Designing a nanobody against a Variovorax DUF1488 protein

The target is a DUF1488 domain-containing protein from Variovorax.

Target sequence: MEYDRDSTRLSYHGWEIRSHLTSASFDGTVAAGAMLYFEEACQCHIISCRQFANAGDAIQAIETRASLWIDDRESHPRTSYVEPSLLS

Starting nanobody, numbered sequentially along its chain: EVQLVESGGGLVQPGGSLRLSCAASGRTSGLYSMAWFRQAPGQEREFVAGIRVPLGMTLYADSVRGRFTNSRDNSKNTLYLQMNSLRAEDTAVYYCAATTTPPSSYGQSPSDYDYWGQGTLVTVSS

Predicted structure:
């Protein structure tokens, strides 16, 4: 029995993006999801409702979304406690 | 059109290191992904490592993960493959590949790539 469970393990800024196609709809369109790992632990699971006509576009979209999530996390203060509503 | 020229191949002892380069020229502004493949005699081309352009997201075949490092200099449109802890089974012709379209096989199949270099031979003596 052969599985290709982690064939899309992209490395980005110390994170690992594991992308996969999530479903095929009745009309043959596809969507993708991604699990974002840091230090071997899944920190985020991105699921997109957006459907595409082909797998390449779905994969590109989820990889882009993952990179934006990672970039946002890396560019903000490395604290999880800053709450703008507490300052006003 | 994109042209790819590999360099840096050669003979190296097991456990040694080698660095491959792939210079891309032509219409490189639309590049989406680049990769290294290798082909040993009597074998099909095998995915080695890939990179998404321009953000530099990298991926590796399980057989080379931890030993090979893929990187790209965006200003020079040059892809590098640093190969460490080389083994006899790494002996192959290494090919650089590129595409301007999102790959349907995650960028791990030869059919995902439109442009190919001529290859550079890496020999790891046993």
């Amino acid at each position: 029995m052969e599985y290709d469970r982690d064939s899309t393990r992209l490395s980005y800024h110390g994170w690992e993006i594991r992308s996969h196609l999530t479903s095929a709809s009745f009309d043959g369109t596809v969507a993708a999801g991604a699990m974002l790992y840091f230090e071997e632990a899944c920190q985020c699971h991105i699921i997109s409702c957006r459907q595409f006509a082909n797998a390449g576009d779905a994969i590109q979209a989820i990889e882009t979304r993952a990179s934006l999530w990672i970039d946002d996390r890396e560019s903000h203060p490395r604290t999880s406690y800053v709450e703008p509503s507490l300052l006003s | 059109e994109v042209q790819l020229v590999e360099s840096g191949g050669g003979l190296v002892q097991p456990g040694g290191s080698l660095r491959l380069s792939c210079a891309a020229s032509g219409r490189t502004s639309g590049l989406y992904s680049m990769a290294w493949f290798r082909q040993a005699p009597g074998q099909e081309r095998e995915f080695v490592a890939g990179i998404r352009v321009p953000l530099g997201m990298t991926l590796y075949a399980d057989s080379v993960r931890g030993r090979f490092t893929n990187s790209r200099d965006n200003s020079k449109n040059t892809l590098y493959l640093q190969m460490n802890s080389l083994r006899a089974e790494d002996t192959a012709v290494y090919y650089c590949a590129a595409t301007t379209t999102p790959p349907s096989s995650y960028g791990q199949s030869p059919s995902d790539y439109d442009y190919w270099g001529q290859g550079t031979l890496v020999t790891v003596s046993s």

Every structure and every shift in binding described here comes from computation, not measurement.

The first variant is Y32S+L55I+L59R. In the starting nanobody, the initial incumbent, Y32 rests against target Q60 and hydrogen-bonds to E63, L55 grazes target Y12 and S67, and L59 leans on target L10. With these changes, the binder's hold is predicted to loosen greatly. No reliable pose emerges, so the cause is uncertain, although arginine at 59 would bring a charge to a hydrophobic contact.

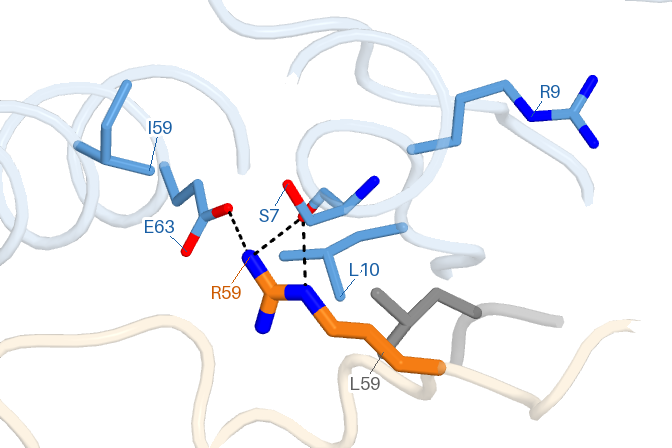
L59R is shown with the old side chain gray, the new one orange, and target residues including R9, L10 and E63 blue. In every panel, a dashed line is a polar contact in that particular model; the description keeps to bonds found in a majority of the models.

R52K+M57T+T58S alters CDR2, where R52 forms a salt bridge with target E63 and touches L10, M57 covers target L10 and Y12, and T58 pairs its backbone with that of target S11. This binder is expected to stick far worse than the incumbent. It cannot be placed with confidence. Lysine keeps the charge, but may not reproduce arginine's reach and hydrogen bonding.

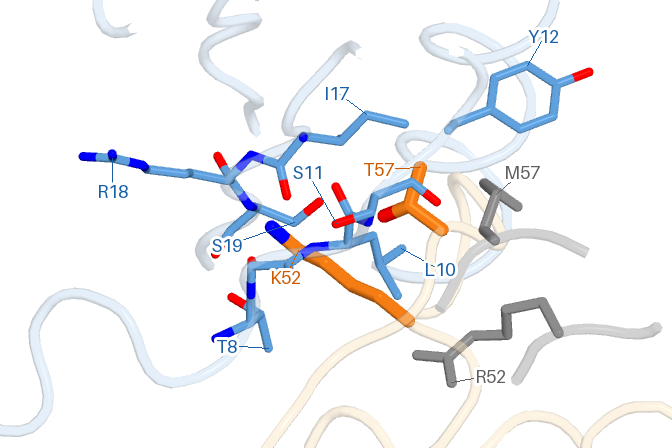
M57T and R52K are laid onto the incumbent's pose near target L10, S11 and Y12.

Y106F+Q108Y alters CDR3, where Y106 contacts target T8 and I59, and Q108 hydrogen-bonds to the backbone of target S7. Versus the incumbent, this variant is predicted to be the stronger binder, and it takes over. F106 keeps the old contacts and adds target R5, D6, S7, S19, H20 and L21, while Y108 lies against target R5 and hydrogen-bonds to T8. Target E63 loses its bond to binder Y32 but gains contact with binder M57. Shedding the hydroxyl may let ring 106 settle deeper, though either change could supply the gain.

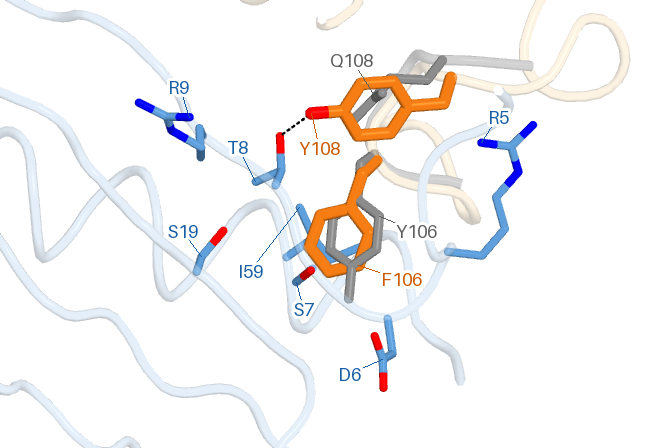
Y106F and Q108Y appear with target R5, T8, S19 and I59.

In S105Q+F106Y, the serine being replaced only brushes target R5, while the phenylalanine fills the pocket around target T8, L21 and I59. Provided both changes are present, the modelled hold loosens. Y106 no longer reaches target S7 or S19 through L21, Q105 finds no lasting partner, and Y108 loses its bond to target T8. This supports the idea that the pocket accommodates a hydroxyl poorly.

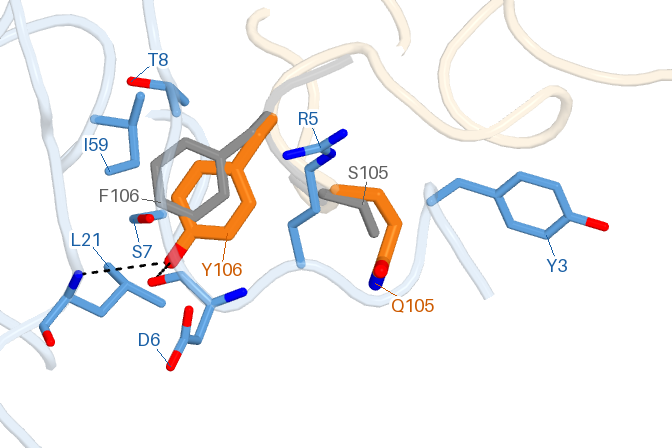
F106Y and S105Q appear with target R5, T8, L21 and I59.

T58S+P102Y replaces the threonine paired with target S11 and a proline seated against target G56 and Q60. The binder bearing it is predicted to stick worse than the incumbent. S58 keeps the backbone bond, but Y102 retains only the contact with target G56. Proline's compact, rigid ring may help shape CDR3 against the target helix.

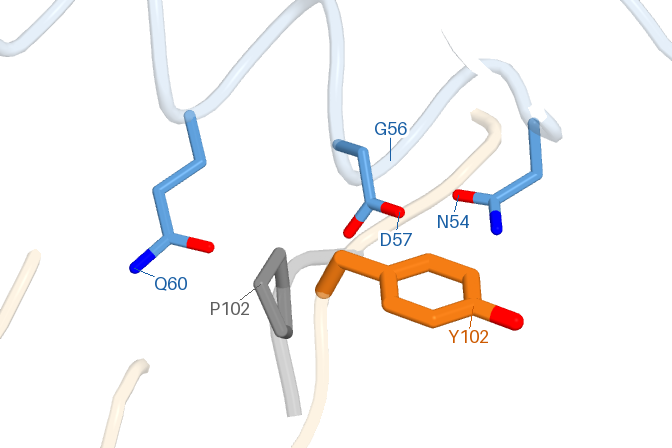
P102Y is shown beside target G56, D57 and Q60.

R52S+L59F+S104D changes the arginine bridging to target E63, the leucine on target L10, and a serine that skims target A55, G56 and I59. Versus the incumbent, this is computed to be a much weaker binder. There is no dependable pose to inspect, but removal of the salt bridge is a plausible cause.

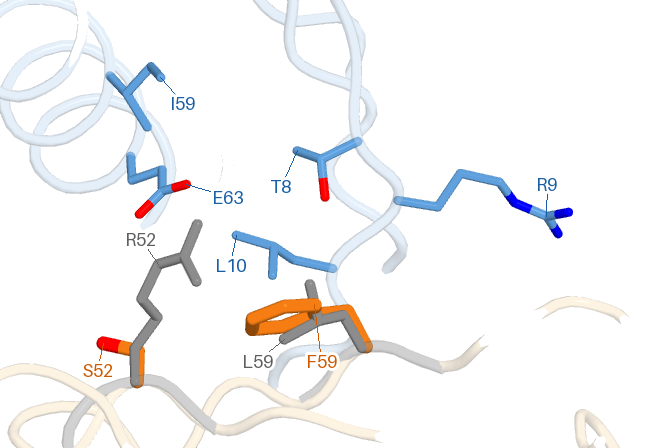
L59F and R52S are overlaid on the incumbent's pose near target R9, L10 and E63.

R52S+F106Y combines the same change opposite target E63 with one in the pocket around target L21 and I59. With this pair, the hold is expected to loosen sharply. Again the binder finds no convincing placement. F106Y left the complex intact when paired with S105Q, so suspicion falls on the missing arginine.

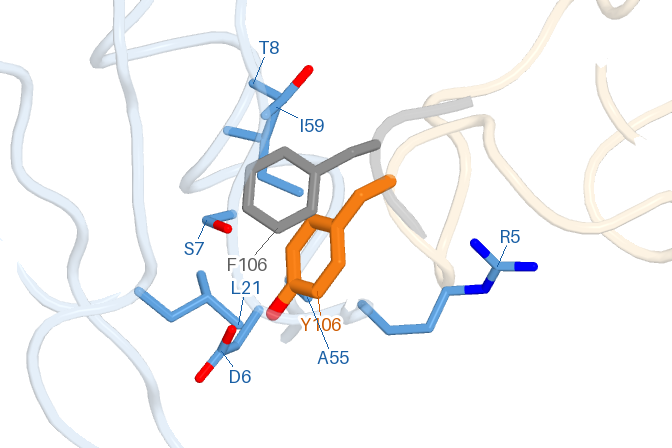
F106Y is overlaid on the incumbent's pose among target T8, L21 and I59.

P54K+S104D+S109N involves a proline with no stable target contact, the serine skimming target A55, G56 and I59, and a serine grazing target R5. This binder is predicted to stick better than the incumbent and replaces it. D104 hydrogen-bonds to the backbone of target G56, N109 rests on target Y3 and bonds to its backbone, and L55 settles against target S67. K54 remains unengaged. Target G56 lies near the start of a helix, where free backbone NH groups welcome a carboxylate, so aspartate may be capping that helix.

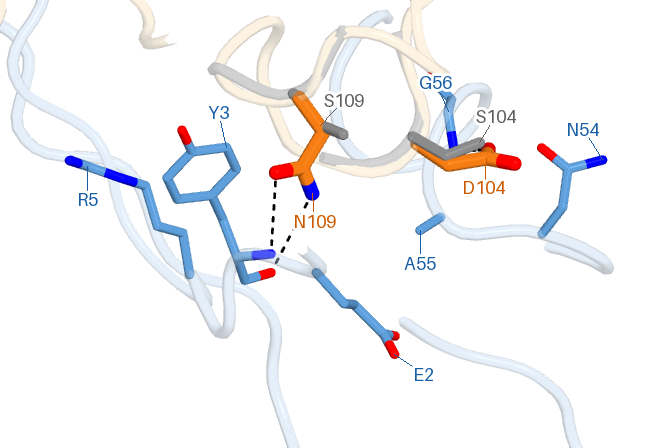
S104D and S109N appear with target Y3, R5, A55 and G56.

F106V+N109D replaces the ring in the target pocket and the asparagine bonded to target Y3. Provided both are changed, the predicted hold loosens greatly. V106 reaches only target T8 and I59, and D109 has no steady partner. D104 and Y108 lose their hydrogen bonds, and Y108 shifts from target R5 to Y3. Valine is probably too small for the pocket, which could unsettle the whole loop.

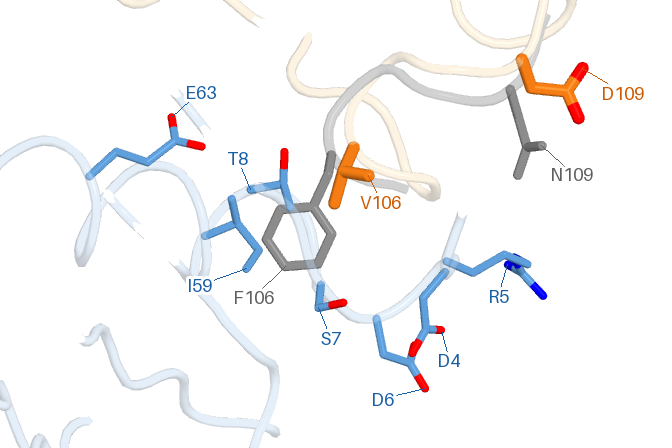
F106V and N109D appear with target R5, S7, T8 and I59.

R52S+L55A shortens the side chains that meet target E63 and S67, respectively. The resulting binder is expected to stick far worse than the incumbent. It adopts a different pose, with S52 against target L68 and A55 against target Y12, suggesting that the salt bridge helps fix the nanobody's position.

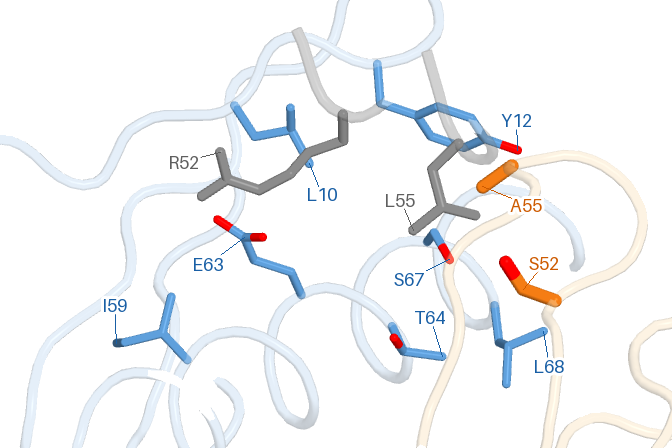
L55A and R52S are shown with target Y12, E63, S67 and L68.

In M57I+L59P, the outgoing methionine spans target L10, Y12, I17, E63 and S67, and the leucine touches target L10. Versus the incumbent, this variant is predicted to be much the weaker binder. No trustworthy pose results. Proline lacks a backbone NH and may distort the binder strand that pairs with target S11.

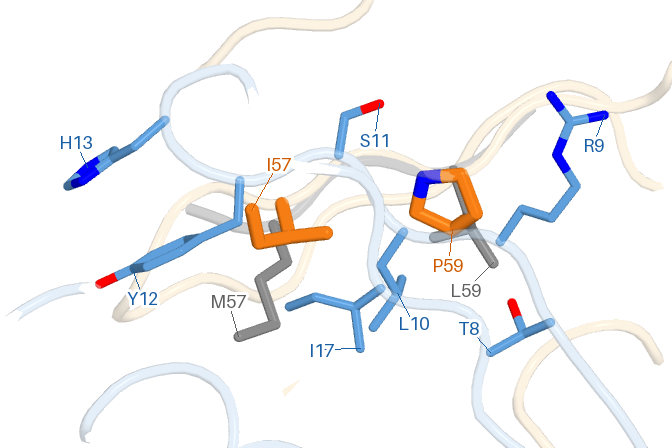
M57I and L59P are laid onto the incumbent's pose beside target L10, S11 and Y12.

Y32N+F106H exchanges the tyrosine lying on target Q60 and the phenylalanine in the target pocket. With both changes, the computed hold stays about the same, and the incumbent is kept. N32 hydrogen-bonds to target Q60, while H106 contacts only target T8 and I59, and Y108 loses its bond to T8. Histidine's flat ring may be a passable substitute, or the new bond at 32 may offset a loss.

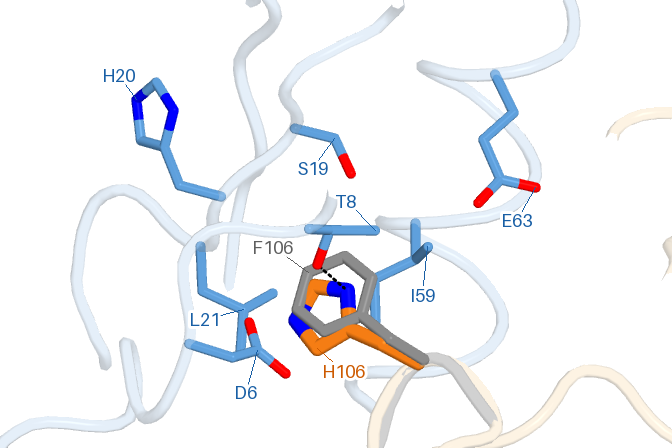
F106H is shown among target T8, S19, H20, L21 and I59.

Y108K+N109S replaces the tyrosine engaging target R5 and T8 and the asparagine engaging target Y3. This binder is predicted to stick about as well as the incumbent, which stays. K108 hydrogen-bonds to target T8 and the backbone of S7, while S109 makes no lasting contact and L55 leaves target S67. A long side chain that donates hydrogen bonds can apparently stand in for the ring.

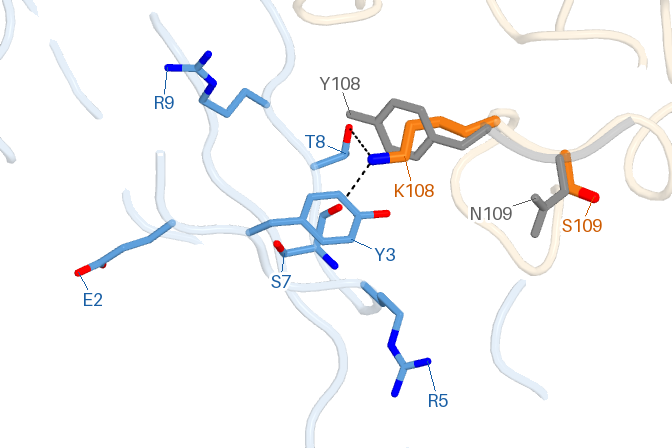
Y108K and N109S appear with target Y3, R5, S7 and T8.

L55A+M57L+D104H alters the leucine on target S67, the methionine spread around target L10 and Y12, and the aspartate bonded to target G56. Versus the incumbent, it is modelled as the weaker binder. A55 merely brushes target Y12, L57 gives up target I17 and S67, and H104 rests on target N54 without the backbone bond. Losing the proposed helix cap may contribute, but the effects cannot be separated.

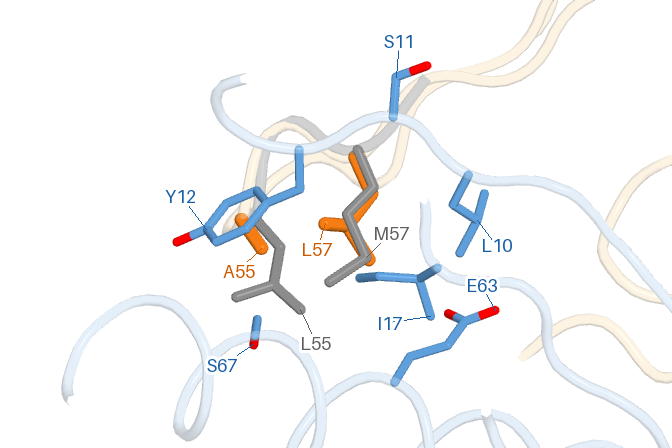
M57L and L55A appear with target L10, Y12, I17 and S67.

L59D+D104Y changes the leucine against target L10 and the aspartate at target G56. Provided this pair is present, the hold is predicted to loosen greatly. D59 lies against target R9 and L10, and Y104 scarcely reaches target A55 and G56. Y32 regains its bond to target E63, but Y108 loses its bond to target T8 and N109 leaves target Y3. A charge beside a hydrophobic residue and an uncapped helix are both likely costs.

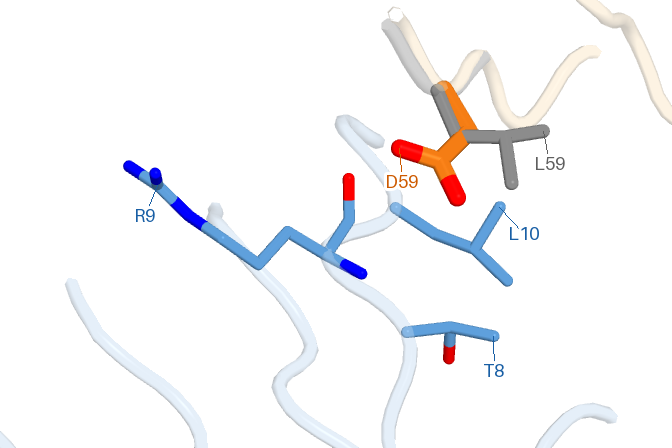
L59D is shown beside target T8, R9 and L10.

T58V+Y108M replaces the threonine paired with target S11 and the tyrosine on target R5 and T8. The binder bearing it is expected to stick about as well as the incumbent, and is not carried forward. V58 keeps the backbone bond and also presses against target S11, M108 lies along target Y3, R5 and T8, and L55 leaves target S67. Added packing may compensate for the two missing hydroxyls.

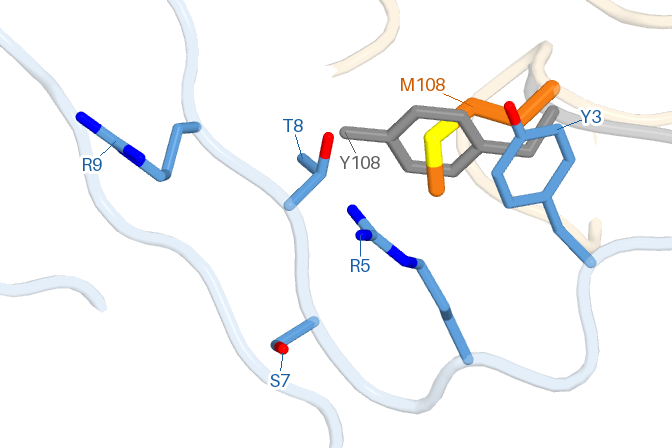
Y108M is shown beside target Y3, R5 and T8.

F106L+Y108Q exchanges the ring in the target pocket and its neighbour on target R5 and T8. Versus the incumbent, this is computed to be a far weaker binder. L106 touches only target R5, S7 and T8, and Q108 has no stable partner. N109 loses its bond to target Y3 and L55 leaves target S67, although L59 gains target R9. Hydrophobicity alone seems insufficient at 106, where a flat shape may also matter.

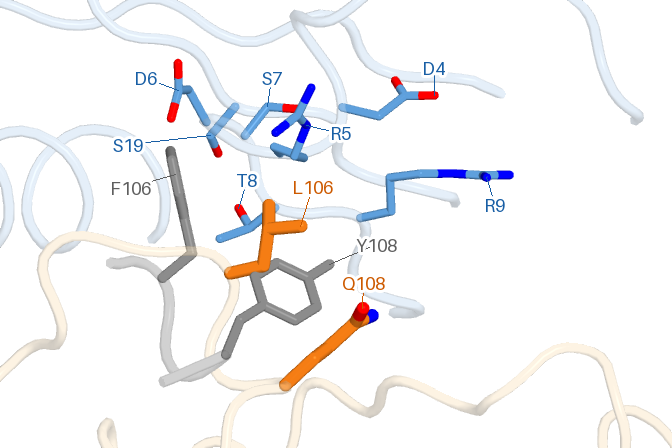
F106L and Y108Q appear with target R5, S7, T8 and S19.

Y32H+M57A replaces the tyrosine on target Q60 and the methionine spanning target L10, Y12, I17, E63 and S67. Versus the incumbent, this variant is predicted to be the stronger binder, and it is adopted. H32 hydrogen-bonds to target Q60, A57 still touches target L10 and Y12, and R52 regains contact with target L10. The polar bond may help, and alanine may leave the arginine more room, but neither change is tested alone.

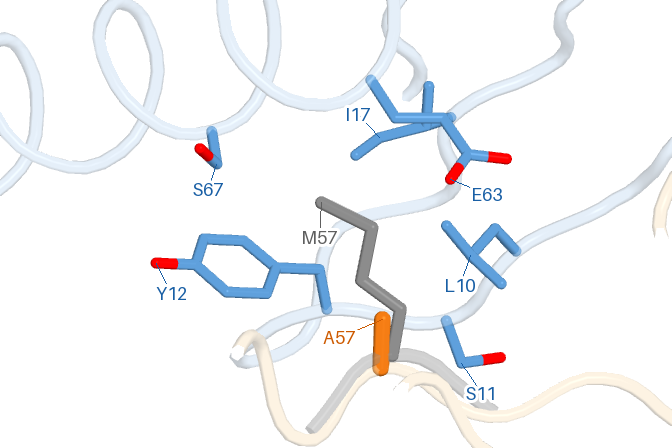
M57A is shown with target L10, Y12, I17 and E63.

P102L+Y108F alters the proline against target G56 and Q60 and the tyrosine that touches target R5 and bonds to T8. With these changes, the modelled hold loosens greatly. L102 only grazes target G56, and F108 meets target Y3 and T8 without a hydrogen bond. Target G56 now bonds to the backbone of binder P103 instead of to D104, and F106 slips from target S19 and H20 toward R5. Since methionine was tolerated at 108 without a hydroxyl, loss of the proline is the likelier cause.

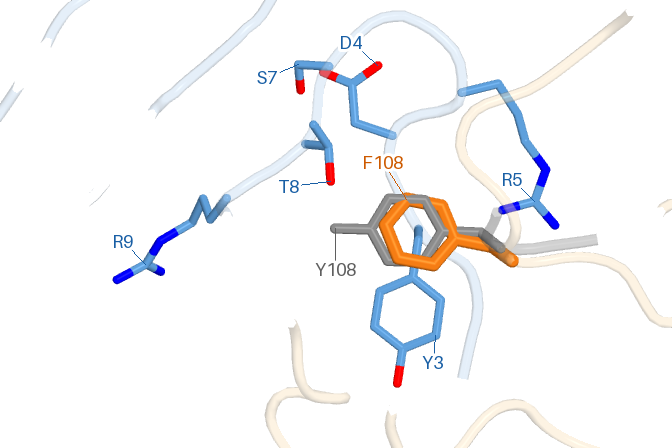
Y108F is shown beside target Y3, R5 and T8.

The best design overall carries Y32H+P54K+M57A+S104D+Y106F+Q108Y+S109N. It is predicted to bind far better than the starting nanobody, and its interface is modelled with confidence.

Final sequence: EVQLVESGGGLVQPGGSLRLSCAASGRTSGLHSMAWFRQAPGQEREFVAGIRVKLGATLYADSVRGRFTNSRDNSKNTLYLQMNSLRAEDTAVYYCAATTTPPDSFGYNPSDYDYWGQGTLVTVSS

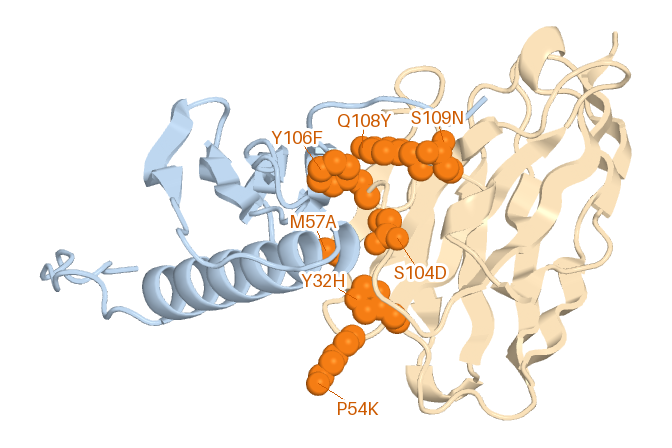
The final complex has the target in pale blue and the binder in pale orange, with side chains that differ from the start as orange spheres.

The predictions favor a binder whose CDR2 offers arginine at 52 to target E63, leucine at 59 to target L10, and the backbone at 58 to target S11. Alanine suffices at 57, and in CDR1 a modest polar side chain at 32, such as histidine, can bond to target Q60. In CDR3 they favor proline at 102 against the target helix, aspartate at 104 by the backbone of target G56, and phenylalanine at 106 in the pocket lined by target T8, S19, H20, L21 and I59. Position 108 is more permissive, with tyrosine, lysine and methionine all able to reach target T8.

Because the changes always come in groups, the cautions are inferences. The predictions argue against replacing binder R52, L59 or P102, putting a bulky ring at 104, or giving 106 either a tyrosine or a branched aliphatic side chain.